Mutating a nanobody against the bacterial transcriptional regulatory protein AfsQ1

AfsQ1 target sequence: MSEKKILFVDDEVQILQMLEEAFKLYDYKVLTAESAESALEILAKESIMVMFLDLKLPGMSGIDLCRQIRKKNQIAVIHALTGYSNFFGLLECRSAGFDDFFIKPVGLKALFKAAESAFEKIERWKVFEYDLA

Starting nanobody, numbered sequentially along the chain: QVQLQESGGGLEQPGGSLRLSCATSGVDLDSYIIGWYRQAPGKQRELVATFIVDDTIKYADFVEGRFTISRDNAKNTVYLQMNGLRPEDTAVYYCHAMGLDYSSGLYYQYWGQGTQVTVSS

The two are predicted to dock like this:
Amino acid sequence: MSEKKILFVDDEVQILQMLEEAFKLYDYKVLTAESAESALEILAKESIMVMFLDLKLPGMSGIDLCRQIRKKNQIAVIHALTGYSNFFGLLECRSAGFDDFFIKPVGLKALFKAAESAFEKIERWKVFEYDLA
Amino acid sequence: QVQLQESGGGLEQPGGSLRLSCATSGVDLDSYIIGWYRQAPGKQRELVATFIVDDTIKYADFVEGRFTISRDNAKNTVYLQMNGLRPEDTAVYYCHAMGLDYSSGLYYQYWGQGTQVTVSS
Repeated sequence: MSEKKILFVDDEVQILQMLEEAFKLYDYKVLTAESAESALEILAKESIMVMFLDLKLPGMSGIDLCRQIRKKNQIAVIHALTGYSNFFGLLECRSAGFDDFFIKPVGLKALFKAAESAFEKIERWKVFEYDLA
Repeated sequence: QVQLQESGGGLEQPGGSLRLSCATSGVDLDSYIIGWYRQAPGKQRELVATFIVDDTIKYADFVEGRFTISRDNAKNTVYLQMNGLRPEDTAVYYCHAMGLDYSSGLYYQYWGQGTQVTVSS
């Protein structure tokens, strides 16, 4: 079975630490980044197909990060996380290439369900012989 | 304040049964993801069974239908019925709860102290 990798990008370290602990205990390989730039460094080294991006990040926004990711990866399932004060609108998220979005605070059950659905989707797509790297 | 206390562990023969209990306080069983994990010597802690979305239950593959998670909301207690015990089930079993505090926006997780299950070879 392929290792199930998830990337979380959020500038709040305590949220990342808890998400890492929660998802690791459910057999996910979790990578975390505190900025868009750090996320891009990770993505240059790792093949990750399921992601959760906070829209408000220091420097480059989560919207801009998603656009950068989509230049090289049209297949990954990318979820937006946003607070009301940082909401950029549905059209902007969809045009950037997000597959779905969640308004903070978001419960762990919702995030687990989203991740499970994302991997089921990716697994189904393997029958098309895509290089998912 | 959230507290989790496990009980019901012990020594058992292969093929035997044990029922673990996790008494909770300060936990809303309908709002928290709550379940059982285990850790064998020298191994990483791993999920055994948990309640997730809308009382949906997830079991680890190694359970193979032998264990059943349940709960009694009136007693604030979560159970793990363990049947068909095998030597490889030997581990410390932990109750685990996690949830979101909507007032603070912070995620909390809690672990009990664990209860030892030993299945003789």

All structures and binding outcomes described here were predicted by a model rather than measured.

1. The first variant carried Tyr32→His in CDR1 and Ile52→Leu in CDR2. The old residues had no assignable contacts, because the starting nanobody could not be placed reliably. Of the two designs, the variant was predicted to be by far the better binder, and it became the parent sequence. Leu52 lay against target Leu25 and Tyr26, while His32 made no lasting contact. Hydrophobic packing probably helped, although neither mutation was tested alone.

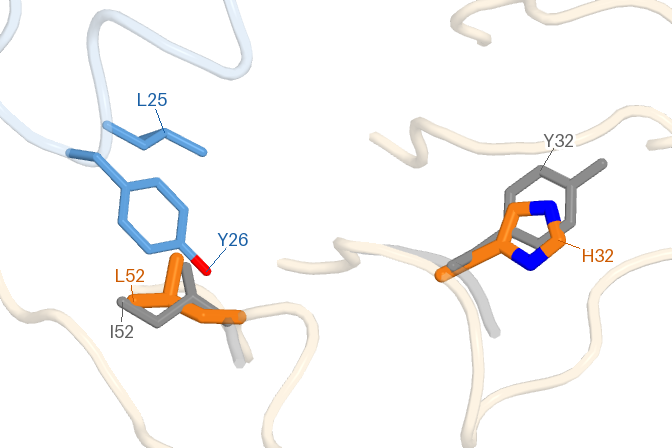
Ile52→Leu and Tyr32→His near target Leu25 and Tyr26, with the old binder overlaid on the new pose (old side chains gray, new ones orange, target residues blue). Each close-up shows one of several predicted models, with close polar atoms joined by dashes; the text goes by what most predictions agree on, which may be fewer bonds.

2. Leu52→Met was combined with Gly99→Ile and Tyr108→Val in CDR3. Leu52 had touched target Leu25 and Tyr26, while Gly99 grazed target Leu108 and Tyr108 grazed target Met18. With these mutations, predicted affinity fell. Met52 kept the same partners, but Ile99 and Val108 found none, and binder Tyr107 lost its hydrogen bond to the backbone of target Val106. Replacing a flexible glycine may have reshaped the loop.

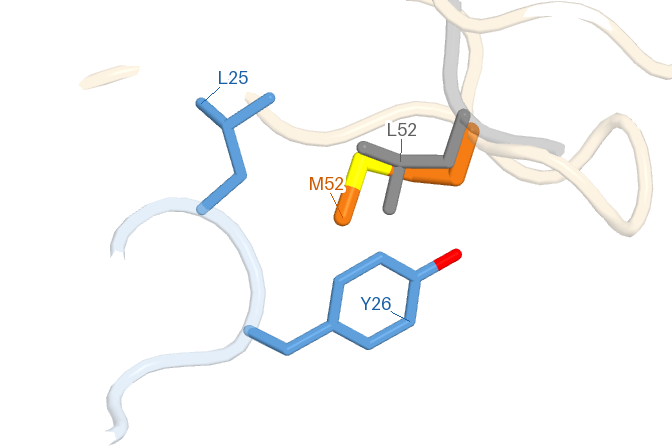
Leu52→Met beside target Leu25 and Tyr26.

3. Next came Ile33→Arg, Leu100→Ile and Tyr107→Phe. Ile33, in CDR1, had nestled among target Ala22, Leu25, Leu108 and Phe112. Leu100 had touched target Pro105, and Tyr107 target Met18 and Val106. Adding these mutations was expected to make binding far weaker. No reliable pose emerged, plausibly because arginine brought charge into a hydrophobic patch and phenylalanine lacked tyrosine's hydrogen-bonding hydroxyl.

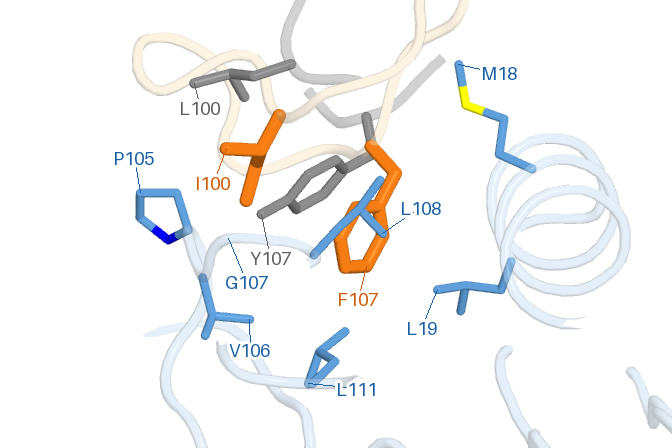
Tyr107→Phe and Leu100→Ile with target residues including Met18, Pro105 and Val106.

4. Val53→Ile in CDR2 was paired with Tyr107→Ile. Val53 had contacted target Leu108, Lys109 and Phe112, with a backbone hydrogen bond to target Tyr26, while Tyr107 bridged target Met18 and Val106. The model estimated that the pair diminished binding. Ile53 lost target Leu108, and Ile107 retained only target Met18, so the missing tyrosine hydrogen bond was a likely contributor.

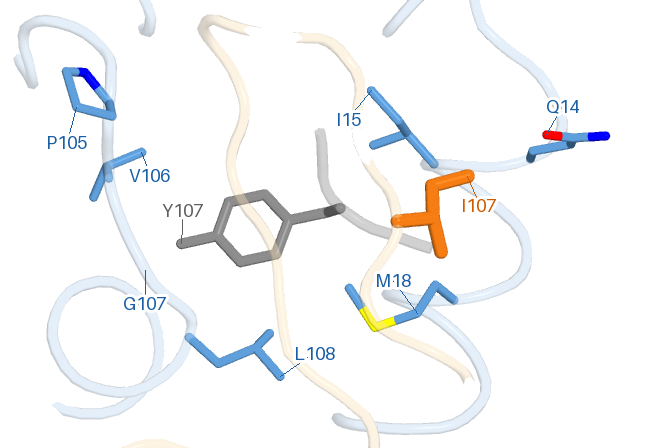
Tyr107→Ile with target residues including Met18 and Val106.

5. This variant carried Leu52→Ile, Thr56→Ile and Tyr108→Arg. Leu52 had rested on target Leu25 and Tyr26, Thr56 had no steady partner, and Tyr108 brushed target Met18. With the mutations in place, modelled binding stayed about level, and the parent sequence was kept. Ile52 added target Phe112, Ile56 reached target Tyr26, and binder Asp54 formed a salt bridge with target Lys109. Losses elsewhere, including the backbone hydrogen bond of binder Val53, may have offset these gains.

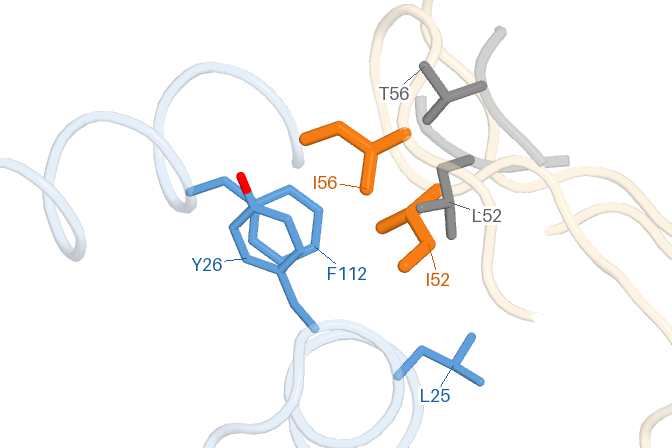
Leu52→Ile and Thr56→Ile beside target Leu25, Tyr26 and Phe112.

6. Leu100→Ile, Gly105→Phe and Tyr107→Phe all altered CDR3. Leu100 and, faintly, Gly105 had touched target Pro105, while Tyr107 hydrogen-bonded to target Val106. When these mutations were introduced, the predicted complex was weaker. Ile100 moved to target Met18, Phe105 met target Lys104 and Pro105, and Phe107 lay against target Gln14, Ile15 and Met18. The new packing apparently did not make up for the lost hydrogen bond.

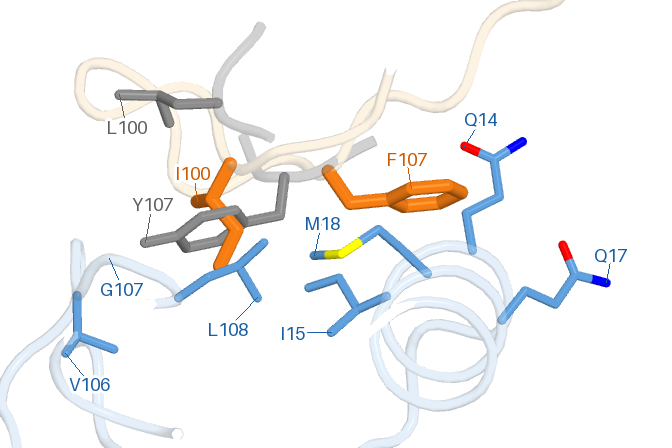
Tyr107→Phe and Leu100→Ile with target residues including Gln14, Ile15 and Met18.

7. Lys58→His came with Tyr108→Lys. Lys58, in CDR2, had formed a salt bridge with target Asp27 and both packed against and hydrogen-bonded to target Leu25; Tyr108 skimmed target Met18. Of parent sequence and variant, the better predicted binder was the parent. His58 only grazed target Leu25, and Lys108 had no stable partner. Histidine, shorter and mostly neutral, probably could not replace lysine's reach and charge.

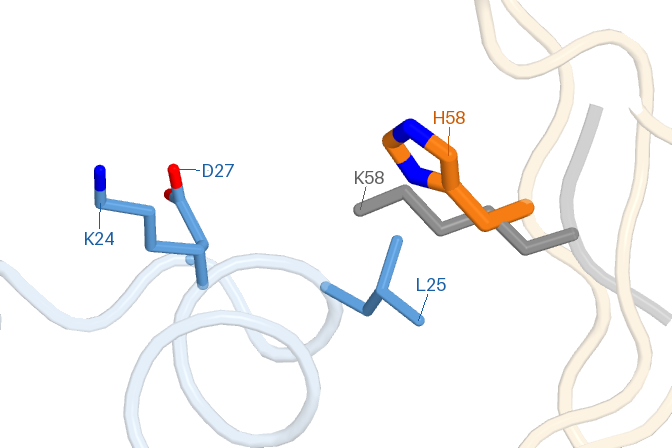
Lys58→His beside target Lys24, Leu25 and Asp27.

8. His32→Trp changed a CDR1 residue with no steady target contact. With this mutation, computed affinity stayed about where it was, and the parent sequence was retained. Trp32 also found no partner, suggesting that this position contributed little directly.

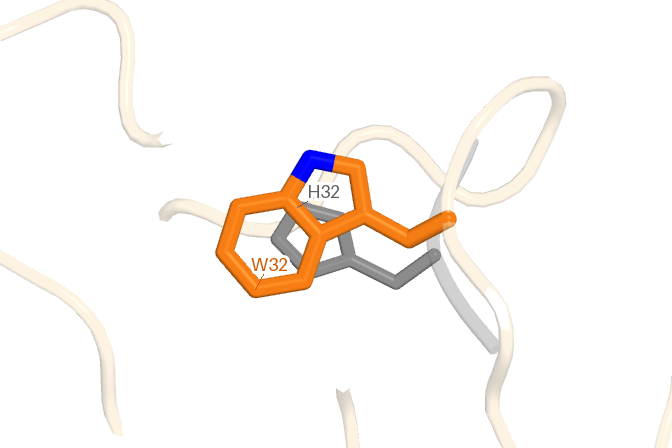
His32→Trp, with no target residue near enough to draw.

9. Leu52→Ile and Tyr107→Ile replaced residues that had contacted target Leu25 and Tyr26, and target Met18 and Val106, respectively. Adding both was expected to make binding far weaker. The variant could not be placed with confidence. Since Ile52 had been tolerated in variant 5, losing the tyrosine was the likelier cause, perhaps aggravated by the combination.

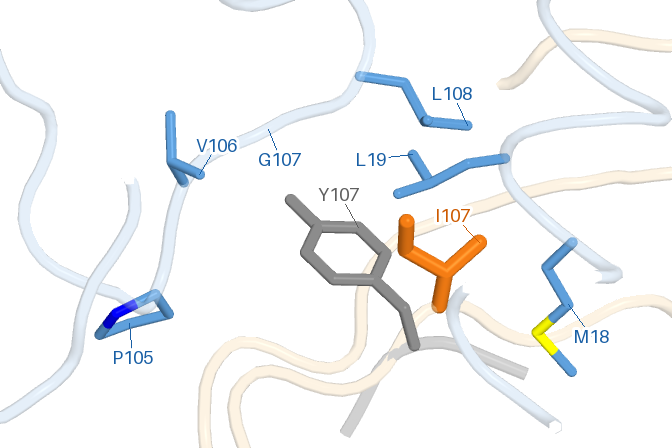
Tyr107→Ile with target residues including Met18, Leu19 and Val106.

10. Ile33→Thr, Gly105→Ile and Tyr107→Pro came together. Ile33 had occupied the target's hydrophobic patch, Gly105 brushed target Pro105, and Tyr107 held target Met18 and Val106. The model estimated that these mutations greatly diminished binding. No dependable pose remained. Threonine may have been too small and polar, while proline removed the aromatic ring and could have distorted CDR3.

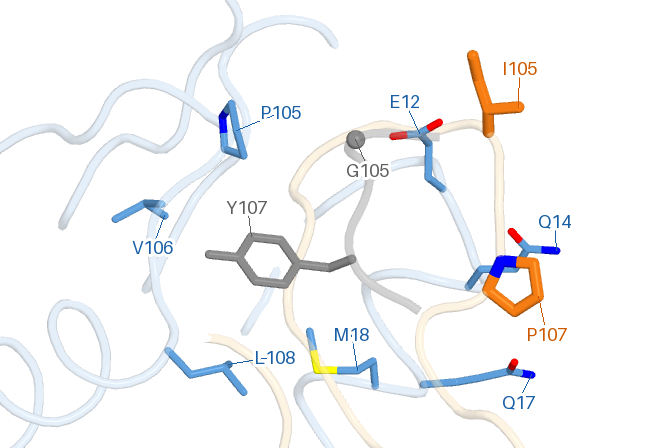
Tyr107→Pro and Gly105→Ile, overlaid on the parent pose, near target Met18, Pro105 and Val106.

11. Leu52→Phe and Asp54→Leu altered CDR2, where Leu52 had packed against target Leu25 and Tyr26, and Asp54 lightly touched the latter. With both in place, predicted binding fell sharply. There was no trustworthy pose to explain why, though phenylalanine may have been too bulky.

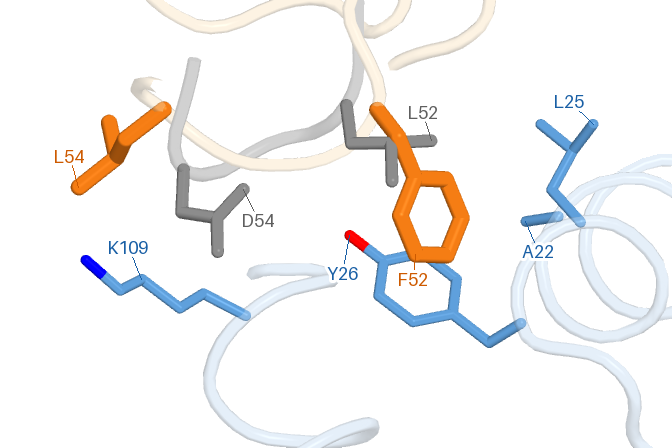
Leu52→Phe and Asp54→Leu, overlaid on the parent pose, near target Ala22, Leu25, Tyr26 and Lys109.

12. Gly105→Ser replaced a residue that had just reached target Pro105. When it was introduced, the modelled complex was about as tight as before, and the mutation was not kept. Ser105 rested more fully on that proline, a contact apparently worth little.

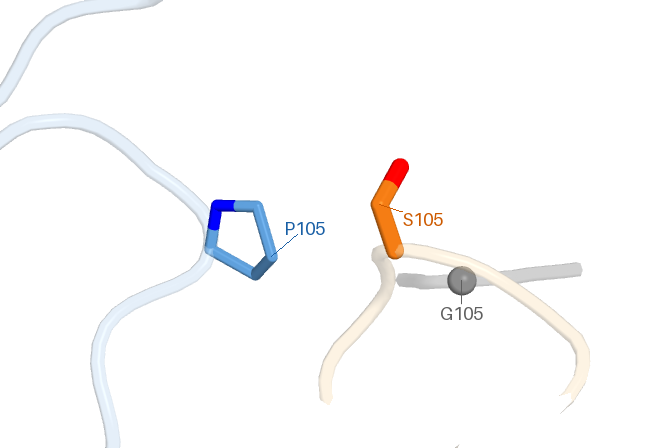
Gly105→Ser beside target Pro105.

13. Gly105→Asn put a larger polar side chain at the same glancing contact. Neither variant nor parent sequence was predicted to be the clearly better binder, so the parent stayed. Asn105 leaned on target Pro105, while binder Met98 lost target Leu25. The position seemed to tolerate small polar residues.

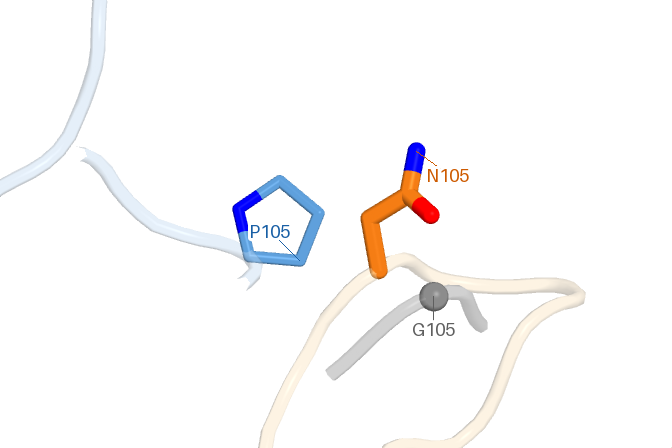
Gly105→Asn beside target Pro105.

14. Met98→Leu, Gly99→His and Gln109→Arg changed CDR3. Met98 had spanned target Met18, Glu21, Ala22 and Leu25, Gly99 grazed target Leu108, and Gln109 touched target Met18. With these mutations, predicted affinity fell. Arg109 formed a salt bridge with target Glu21, but Leu98 kept only that glutamate and His99 had no steady partner. Binder Tyr107 also lost target Val106, as in variant 2, again hinting that Gly99 helped shape the loop.

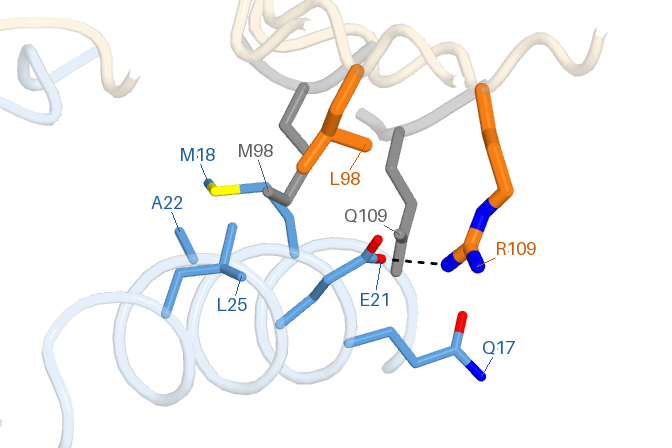
Met98→Leu and Gln109→Arg with target residues including Met18, Glu21 and Leu25.

15. This variant combined Val53→Pro, Leu106→Arg and Gln109→Lys. Val53 had contacted target Tyr26, Leu108, Lys109 and Phe112, Leu106 had no stable partner, and Gln109 touched target Met18. Adding these mutations was expected to make binding tighter, and the variant became the parent sequence. Binder Lys109 kept target Met18 and gained a salt bridge to target Glu21. Pro53 gave up the backbone hydrogen bond to target Tyr26 but packed against that residue, which binder Asp54 now hydrogen-bonded. Arg106 made no lasting contact. The charge pair or a stiffer CDR2 may have helped, but their effects were not separated.

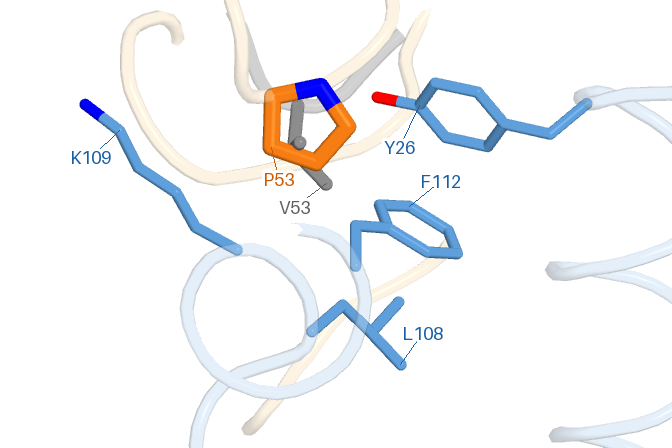
Val53→Pro beside target Tyr26, Leu108, Lys109 and Phe112.

16. Tyr108→Glu replaced a CDR3 residue that had only brushed target Met18. The model estimated that it boosted binding, and it joined the parent sequence. Glu108 itself still hardly touched that methionine, but binder Arg106 gained a salt bridge with target Glu12. The benefit was probably indirect, perhaps through repositioning the arginine.

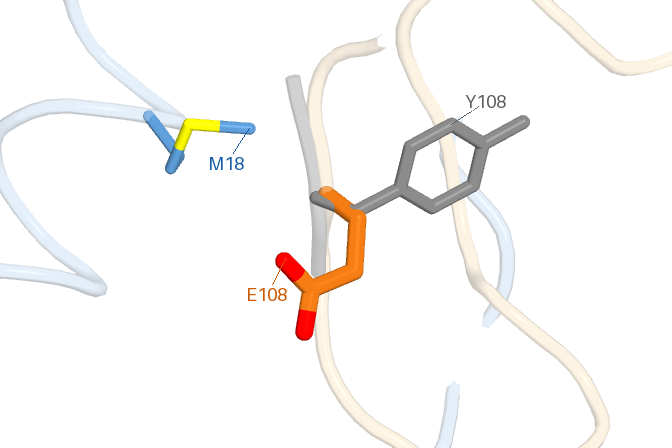
Tyr108→Glu beside target Met18.

17. Ile33→Arg, Leu52→Ile and Thr56→Glu were tried together. Ile33 had filled the hydrophobic patch, Leu52 touched target Leu25 and Tyr26, and Thr56 by now also touched that tyrosine. With these mutations in place, computed binding fell steeply. No reliable pose was found. As in variant 3, forcing arginine among nonpolar side chains was a plausible cause.

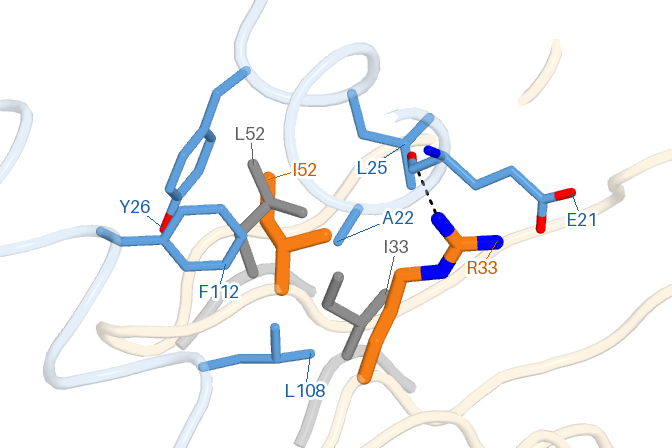
Ile33→Arg and Leu52→Ile with target residues including Ala22, Leu25, Tyr26 and Phe112.

Variant 16 was the best design, predicted to bind far better than the start. It carried Tyr32→His, Ile52→Leu, Val53→Pro, Leu106→Arg, Tyr108→Glu and Gln109→Lys.

Final sequence: QVQLQESGGGLEQPGGSLRLSCATSGVDLDSHIIGWYRQAPGKQRELVATFLPDDTIKYADFVEGRFTISRDNAKNTVYLQMNGLRPEDTAVYYCHAMGLDYSSGRYEKYWGQGTQVTVSS

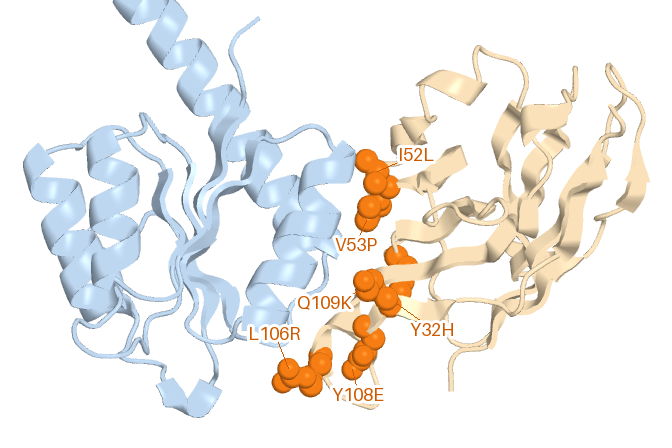
The final complex, with the target pale blue, the binder pale orange and side chains that differ from the start as orange spheres.

The predictions favored a hydrophobic center, with binder Ile33, Leu52, Pro53 and Met98 covering the target helices around Ala22, Leu25, Tyr26 and Phe112. They also favored tyrosine at binder position 107, able both to pack against target Met18 and to hydrogen-bond to the backbone of target Val106. Every variant replacing it fared worse, although none changed it alone. Around this center, the preferred design paired binder Lys58, Arg106 and Lys109 with target Asp27, Glu12 and Glu21, respectively, with binder Glu108 apparently assisting. Changes to avoid in the binder, judging from combined mutations, were charged or polar residues at 33, an aromatic ring at 52, loss of the lysine at 58 and bulky replacements for Gly99.